Student: The target is an EfeO-type cupredoxin-like domain-containing protein from the Bacteroidota/Chlorobiota group.

Target sequence: MTPEDGAGHGVTMQDGVQVVEITAGASGYEPGQITLQAGVPARLIFTRTTPSACLEQVMIPDFGIEATDLPMNEPVVIEFTPTEAGTFSFICGMNMQHGTLVVQS

Starting nanobody, numbered sequentially: QVQLQESGGGLVQPGGSLRLSCAASGFTSSIKVVGWFRQAPGKEREFVAASLWNYPFTNYADSVKGRFTISTDNAKNTVYLQMNSLNSGDTAVYYCAASTSLRGSIRREKNYRYWGQGTQVTVSS

Folding the sequences together gives this model.
């Protein structure tokens, strides 16, 4: 499978879990958009590489993921099962950087 | 429940190598992440390396990058730590750790539920 090319599609299925690695960097989230399947457990691995105060935390409010600390250069795992199809956001703690979370049926 | 047992520690000269093993038993199909931590005398236990279980993602403390390699053998339920170019700062008790649930940093010991008893590594001339 071809790696993502900037469209934000680096999802890998492993043991029934959809795994995505996300960098929170100087230009925001990379990938900036991820596509998940509804009803399938998701594992997001965030690594912050910028000192930006906004990106010190990430939230996914529509799925009940409250502000989660992203210490500099430490991979942080967030797991949840996206239950509804639609277009949602993952956002930094100050709501100034946004990533797009597309969930398909 | 998961039980972890380390082996492979010992005495080694500076510049030498050791390979640590960690055998997992019990409900190992539920493991999501594994890691190695170490504790030198009089110091807090510190992160060394971590790997997601059955997914090619690893992370290392800066002090060991390029010298240590964490790996897993899923068929044997075993985690390894290959330690090369050892120096006196690597002297410590090394602990294998695992979790069946993970939310948060894979570098923080508080996020690992299961721990081995530790194996001593001593680097001395």
């Amino acid at each position: 499978m071809t790696p993502e090319d900037g469209a934000g599609h680096g999802v890998t299925m492993q043991d029934g879990v959809q795994v995505v690695e996300i960098t929170a960097g100087a230009s925001g989230y990379e990938p900036g958009q991820i596509t998940l399947q509804a009803g399938v457990p998701a594992r997001l691995i965030f690594t912050r590489t910028t000192p930006s105060a906004c990106l010190e935390q990430v939230m996914i409010p529509d799925f009940g993921i409250e502000a989660t600390d992203l210490p500099m250069n430490e991979p942080v795992v967030i797991e949840f099962t996206p239950t509804e199809a639609g277009t949602f956001s993952f956002i930094c703690g100050m709501n100034m950087q946004h990533g797009t979370l597309v969930v398909q049926s | 429940q998961v039980q972890l047992q380390e082996s492979g520690g010992g005495l080694v000269q500076p510049g030498g190598s050791l390979r640590l093993s960690c055998a997992a038993s019990g409900f190992t199909s539920s493991i999501k992440v594994v890691g190695w931590f170490r504790q030198a005398p009089g110091k807090e236990r510190e992160f060394v390396a971590a790997s997601l279980w059955n997914y090619p993602f690893t992370n290392y403390a800066d002090s060991v990058k390029g010298r240590f390699t964490i790996s897993t053998d899923n068929a044997k339920n075993t985690v390894y730590l290959q330690m090369n170019s050892l120096n006196s700062g690597d002297t410590a008790v090394y602990y294998c750790a695992a979790s069946t649930s993970l939310r948060g940093s894979i570098r923080r010991e508080k996020n690992y539920r299961y721990w081995g008893q530790g194996t001593q590594v001593t680097v001395s001339s």

Tutor: All structures and binding outcomes here are computational predictions, and none has been measured.

Student: How does mutating the binder's Arg107 to Asn change affinity for the target?

Tutor: It is predicted to raise it, so this variant becomes the reference, the design that further mutations build on. In CDR3, arginine lies against target Glu74 and Pro75 and hydrogen-bonds to the backbone of target Asn73. Asparagine keeps only the Glu74 contact, so the contacts don't explain the gain.

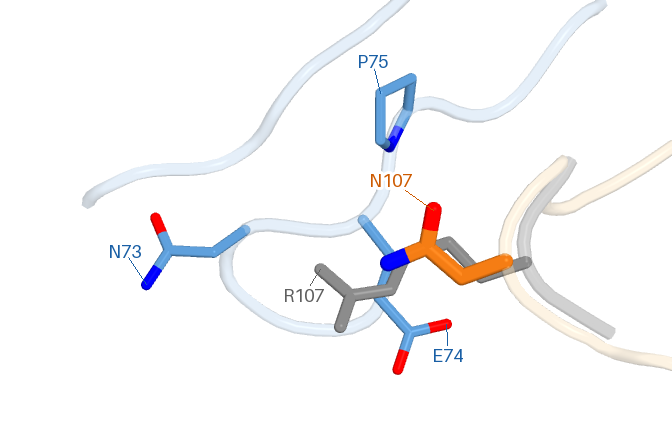
Binder Arg107 to Asn, with the old side chain gray, the new one orange, and target Asn73, Glu74 and Pro75 blue. The close-ups each come from a single predicted structure, whose polar contacts are dashed; the text follows the consensus of the predictions, so the two can differ.

Student: Does Ser101 to Arg make a better or a worse binder?

Tutor: Neither; predicted binding stays comparable, and the reference stands. Neither side chain at this CDR3 position engages the target steadily. Elsewhere, binder Lys32 loses its salt bridge to target Glu79 and binder Leu52 leaves target Ile45, at no evident cost.

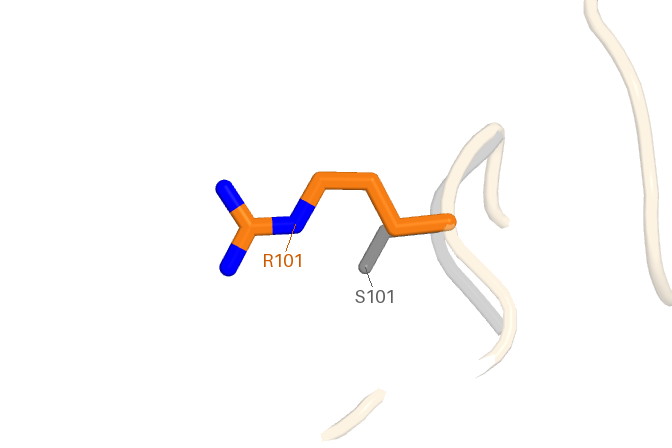
Ser101 to Arg, with no target residue near enough to show.

Student: Is the Ile106 to Val variant a weaker or stronger partner?

Tutor: Weaker, by the prediction, so isoleucine stays. Both residues rest on target Pro75 and form a backbone-to-backbone hydrogen bond with it, but binder Leu102 loses contact with target Val77. Isoleucine's extra carbon may help seat this stretch of CDR3.

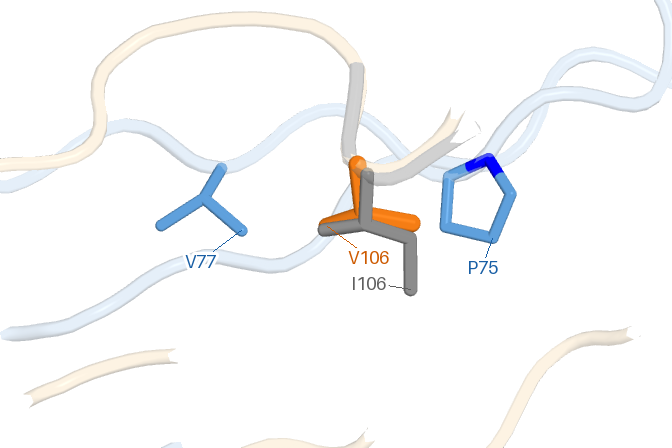
Ile106 to Val beside target Pro75 and Val77.

Student: Do Lys32 to Arg, Pro56 to Asp and Asn107 to Arg together give stronger binding than the reference?

Tutor: No, modelled binding weakens, and none is kept. In CDR1, Arg32 retains the salt bridge to target Glu79 and presses against it, but still sits near the like charge of target Arg43. In CDR2, Asp56 loses proline's faint touch on target Gln14. Binder Arg107 still meets target Glu74, while binder Leu102 leaves target Arg43. Undoing the first round's mutation plausibly contributes, though the other two may matter as well.

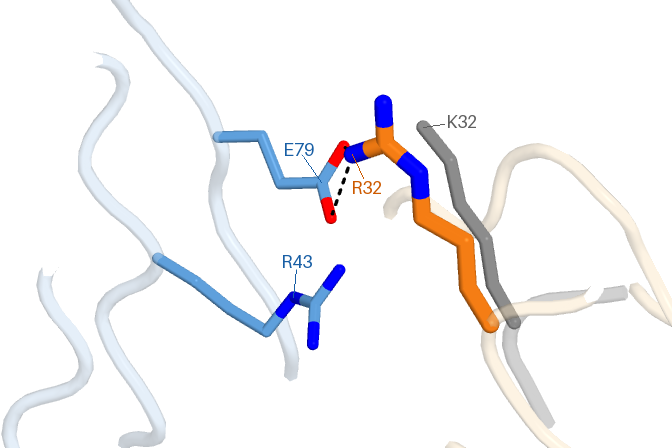
Lys32 to Arg near target Arg43 and Glu79.

Student: What does Asn54 to Thr do to affinity?

Tutor: It is expected to leave it about unchanged, so Asn54 remains. This CDR2 position keeps its backbone hydrogen bond to target Gln14. Threonine adds packing there and a hydrogen bond to target Asp15, so extra contacts need not improve a design.

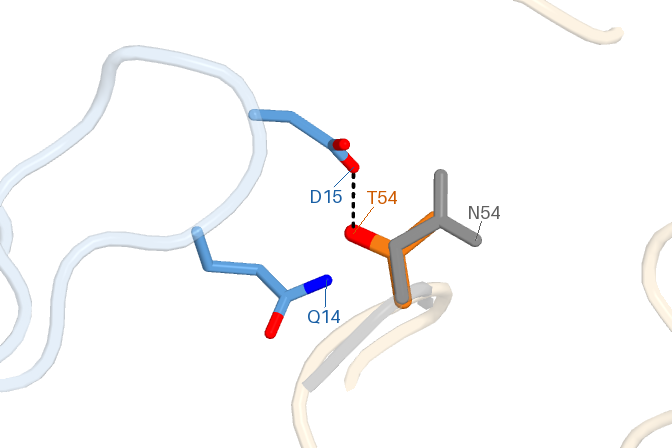
Asn54 to Thr beside target Gln14 and Asp15.

Student: Would Tyr55 to Asp make the binder better or worse?

Tutor: Neither, in the prediction, and tyrosine stays. Its ring, in CDR2, covers target Thr12, Gln14, Val19, Glu21 and Ile45, with a hydrogen bond to Glu21. Aspartate keeps only Gln14 but forms a salt bridge with target Arg43. Binder Leu52 and Asn54 lose contacts, binder Pro56 and Arg108 gain some, and binder Lys32 is no longer close to that arginine. The gains may offset the lost packing.

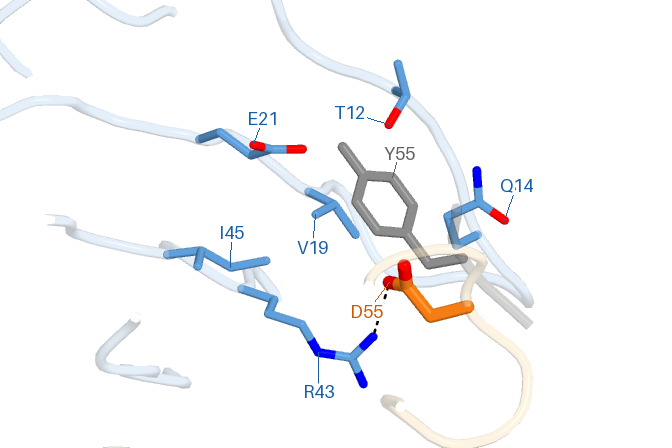
Tyr55 to Asp among target Thr12, Gln14, Val19, Glu21, Arg43 and Ile45.

Student: With Gly104 to Trp, Ser105 to Lys and Arg108 to His, is the nanobody a weaker or stronger partner?

Tutor: Far weaker, as computed, and all three are dropped. In the reference's CDR3, Gly104 pairs backbones with target Val77, while target Glu74 takes a hydrogen bond from binder Ser105 and a salt bridge from binder Arg108. The variant cannot be placed reliably on the target, so its contacts are unknown, and this round singles out no mutation.

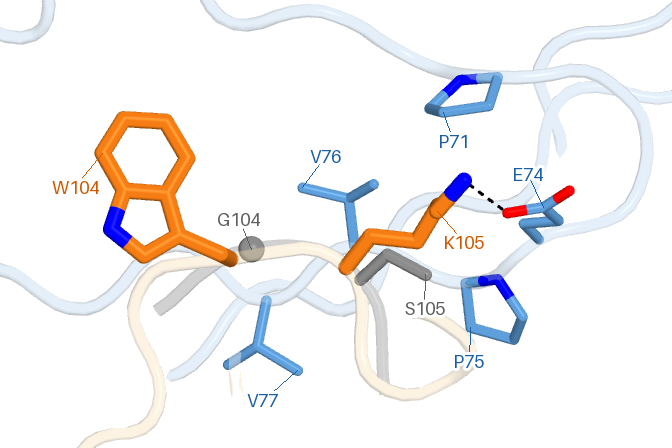
Ser105 to Lys and Gly104 to Trp, with target Pro71, Glu74, Pro75, Val76 and Val77.

Student: Does Arg108 to Tyr alone strengthen binding over the reference?

Tutor: No, predicted binding weakens sharply, so arginine stays. Its salt bridge to target Glu74 disappears, and tyrosine finds no lasting contact. That suggests this acidic target loop needs a positive partner, which a neutral ring cannot supply.

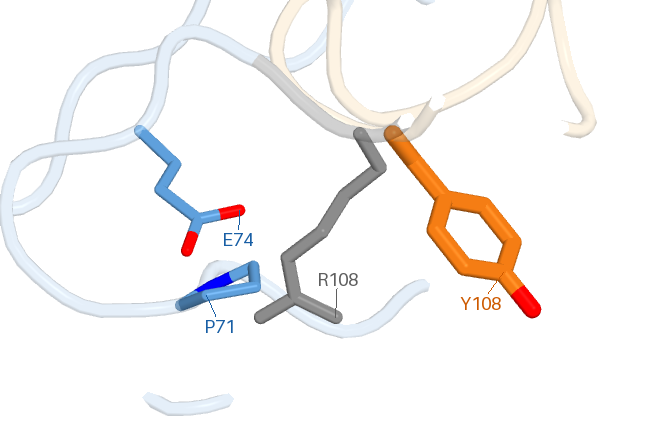
Arg108 to Tyr with target Pro71 and Glu74.

Student: How does Phe57 to Tyr affect affinity?

Tutor: It lowers predicted affinity and is not kept. Either ring at this CDR2 position lies against target Glu21, Ile45 and Pro75, but binder Tyr55 loses its own contact with Ile45. The added hydroxyl may suit this partly nonpolar patch poorly, though the contacts give no clear cause.

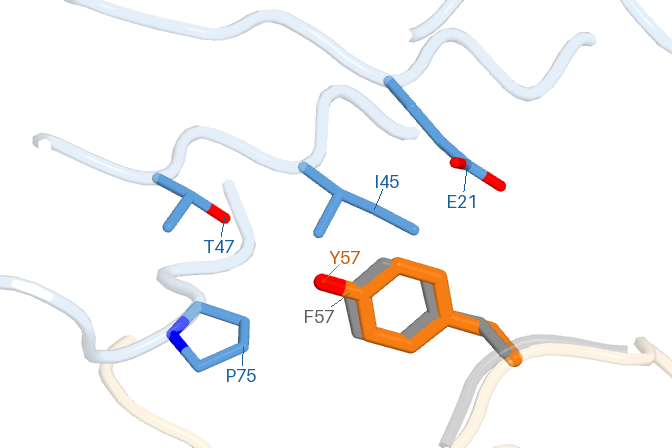
Phe57 to Tyr near target Glu21, Ile45, Thr47 and Pro75.

Student: Does Leu102 to Asp turn this into a better or a worse binder?

Tutor: A better one, as modelled, and it becomes the reference. Leucine, in CDR3, leans on target Arg43 and Val77. Aspartate instead sits against target Glu79 and forms a backbone-to-backbone hydrogen bond with it, while binder Arg103 gains contact with target Thr68. The added pairing along the target's strand may outweigh bringing two negative charges together.

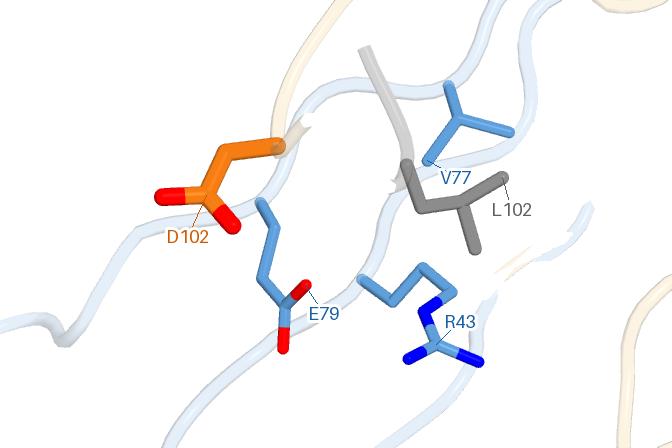
Leu102 to Asp beside target Arg43, Val77 and Glu79.

Student: Is a variant with Lys32 to Ala, Asp102 to Phe and Lys110 to Glu a weaker or stronger partner?

Tutor: Stronger, the prediction suggests, and all three enter the reference. Binder Ala32 gives up the salt bridge to target Glu79 but removes a positive charge near target Arg43. Binder Phe102 rests on target Val77 and still bonds to Glu79 through its backbone, without aspartate's charge. Position 110, in CDR3, makes no steady contact either way. Binder Tyr55 and Arg103 lose packing on target Ile45 and Thr68, respectively. Relief of charge repulsion could explain the gain, but no mutation can be credited alone.

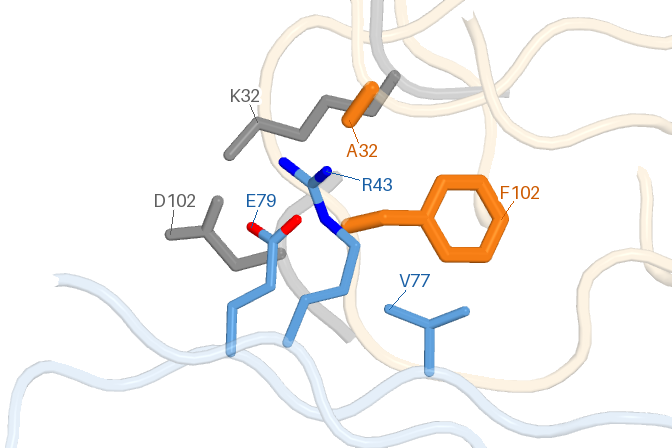
Asp102 to Phe and Lys32 to Ala, with target Arg43, Val77 and Glu79.

Student: Does Asn59 to Ser bring stronger binding than this reference?

Tutor: No; computed binding roughly matches it, and Asn59 remains. Both side chains touch target Pro75 from CDR2, so either small polar residue seems adequate.

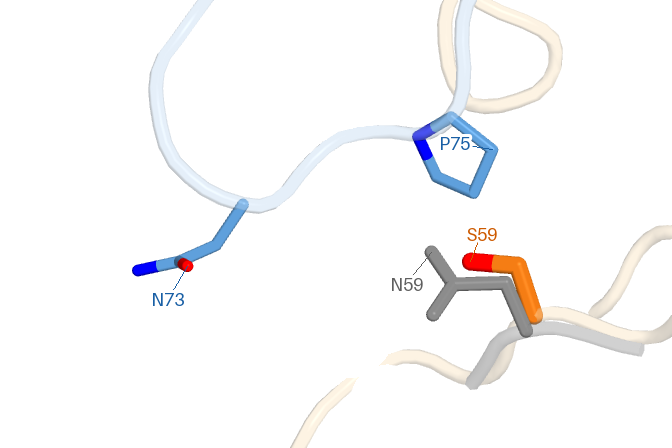
Asn59 to Ser near target Asn73 and Pro75.

Student: How does Ile106 to Thr change affinity?

Tutor: It is predicted to lower it, so the reference holds. The backbone hydrogen bond to target Pro75 survives, but packing against the proline ring is lost. Together with the valine result, this points to a need for isoleucine's nonpolar bulk.

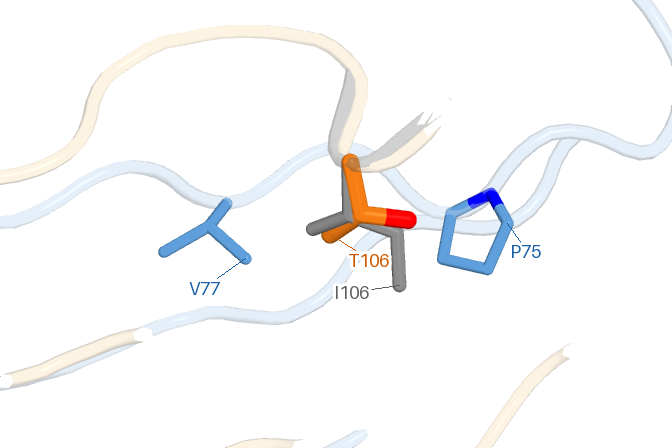
Ile106 to Thr beside target Pro75 and Val77.

Student: Do Tyr55 to Phe, Phe57 to Tyr and Gly104 to Trp make a better or a worse binder?

Tutor: A much worse one, by the prediction, and none is carried forward. Binder Phe55, lacking the hydroxyl, loses its hydrogen bond and packing with target Glu21, while binder Tyr57 keeps that position's contacts. Binder Trp104 only grazes the target and no longer pairs with its Val77. Hydrogen bonds from binder Asn54 to target Asp15 and binder Phe102 to target Glu79 also vanish. Disrupted backbone pairing is a plausible cause, but Tyr57 is already unfavorable alone.

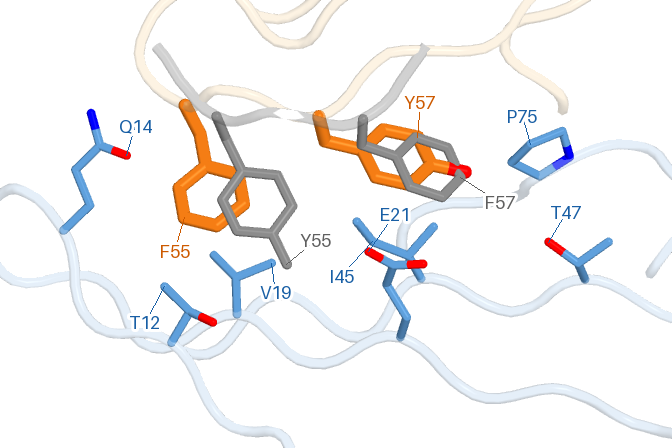
Tyr55 to Phe and Phe57 to Tyr, with target residues including Gln14, Val19, Glu21, Ile45 and Pro75.

Student: Is the nanobody a weaker or stronger partner with Ser101 to Asn, Phe102 to Leu and Arg103 to Trp?

Tutor: Much weaker, as modelled, so the reference stands. In CDR3, Arg103 hydrogen-bonds to target Thr68 and the backbone of target Glu66; tryptophan trades those bonds for packing on target Ile65 and Ile78. Binder Leu102 still touches target Val77 but loses the backbone bond to target Glu79, which binder residue 101 no longer brushes. Binder Tyr55 regains target Ile45. The new nonpolar contacts apparently cannot replace the hydrogen bonds, though each mutation's share is unknown.

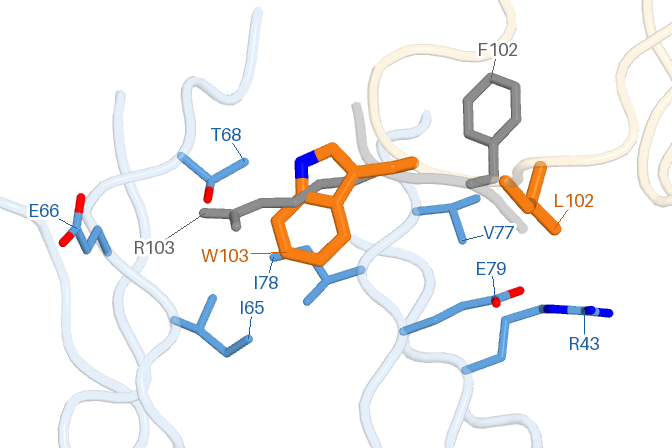
Arg103 to Trp and Phe102 to Leu, with target residues including Ile65, Glu66, Thr68, Val77, Ile78 and Glu79.

Student: Do Phe102 to Leu, Arg103 to Asp and Asn107 to Arg strengthen binding over the reference?

Tutor: No, predicted binding falls steeply, and all are discarded. Binder Leu102 and Asp103 merely skim the target, losing both positions' hydrogen bonds, while binder Arg107 stays against target Glu74. New contacts from binder Asn54 to target Gln14 and binder Ser101 to target Glu79 don't compensate. Aspartate at 103 is short and may be repelled by this acidic region, but its effect isn't isolated.

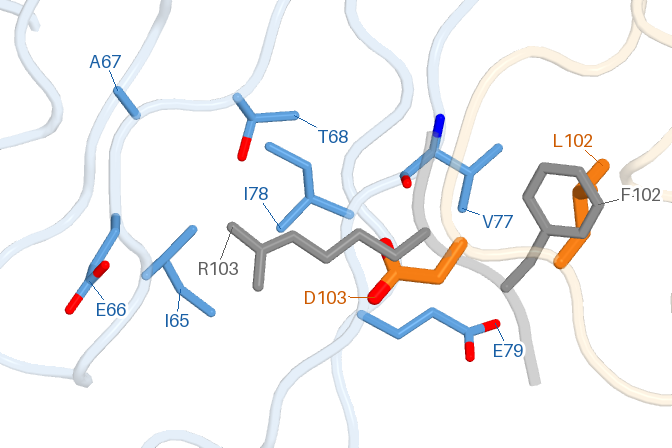
Arg103 to Asp and Phe102 to Leu, with target Ile65 through Thr68 and Val77 through Glu79.

Student: What does Gly104 to Leu alone do to affinity?

Tutor: It lowers computed affinity greatly, so glycine stays. Leucine loses the backbone pairing with target Val77, which binder Arg103 takes over. Binder Phe102 now touches target Glu79 without its hydrogen bond, and binder Tyr55 picks up target Ile45. A bulky side chain at 104 seems to force the loop out of alignment, which also fits both rounds with tryptophan there.

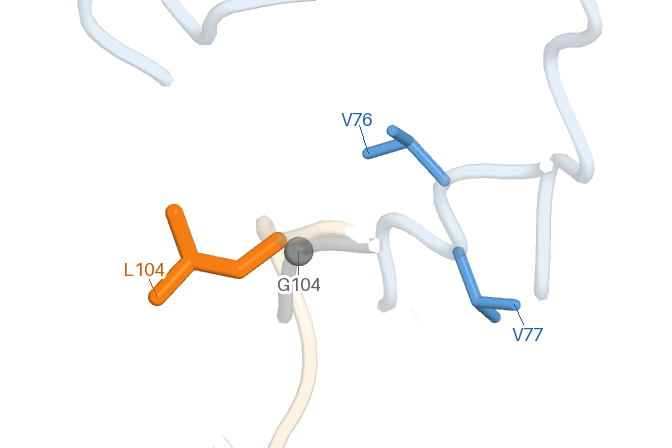
Gly104 to Leu beside target Val76 and Val77.

Student: Does Phe102 to Gly leave a better or a worse binder?

Tutor: A far worse one, the prediction says, and phenylalanine is retained. Packing on target Val77 and the backbone bond to target Glu79 both go, although binder Tyr55 again reaches target Ile45. Glycine could form that bond in principle, so a side chain may be needed to hold the backbone in place.

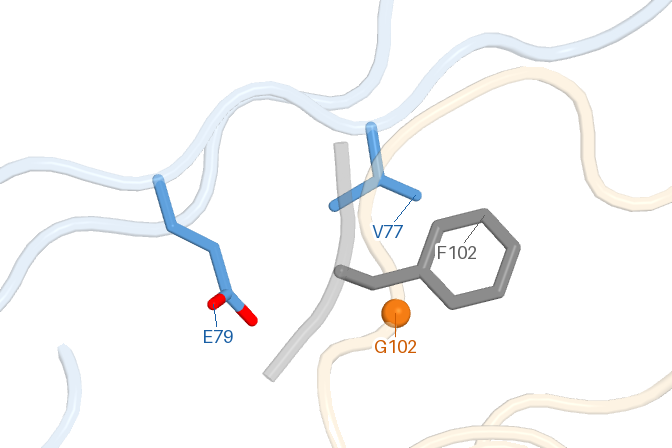
Phe102 to Gly near target Val77 and Glu79.

Student: Which design is best overall?

Tutor: The one carrying Lys32 to Ala, Leu102 to Phe, Arg107 to Asn and Lys110 to Glu. It is predicted to bind far better than the starting nanobody, with a confidently modelled interface.

Its sequence: QVQLQESGGGLVQPGGSLRLSCAASGFTSSIAVVGWFRQAPGKEREFVAASLWNYPFTNYADSVKGRFTISTDNAKNTVYLQMNSLNSGDTAVYYCAASTSFRGSINREENYRYWGQGTQVTVSS

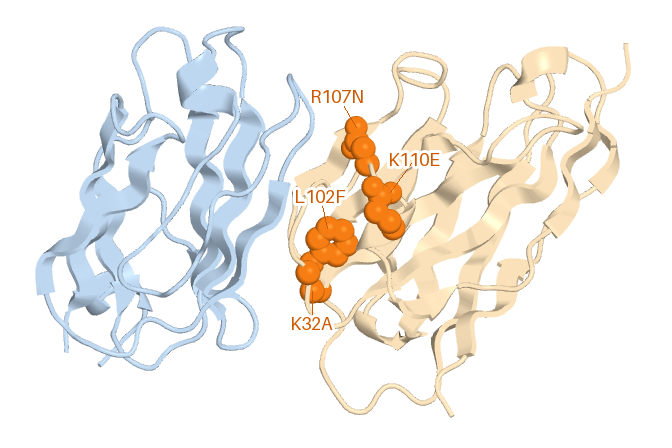
The whole final complex, with the target pale blue, the binder pale orange and side chains that differ from the start as orange spheres.

Student: What does this target want from a binder?

Tutor: The predictions favor a CDR3 whose backbone runs along the target's, with binder positions 102, 104 and 106 hydrogen-bonding to target Glu79, Val77 and Pro75. That goes with glycine at 104, isoleucine at 106, and a residue at 102 that preserves the bond, as aspartate and phenylalanine do. They also favor binder Arg108 pairing with target Glu74, asparagine over arginine at 107 and, judging only from combined mutations, binder Arg103 reaching target Glu66 and Thr68.

In CDR2, they favor phenylalanine at 57 against target Ile45 and Pro75, while binder positions 54, 55 and 59 tolerate threonine, aspartate and serine, respectively. Keeping like charges away from target Arg43 and Glu79 may help. The binder changes they argue against are bulk at 104, glycine at 102, a smaller side chain at 106, a hydroxyl on the ring at 57 and loss of the positive charge at 108.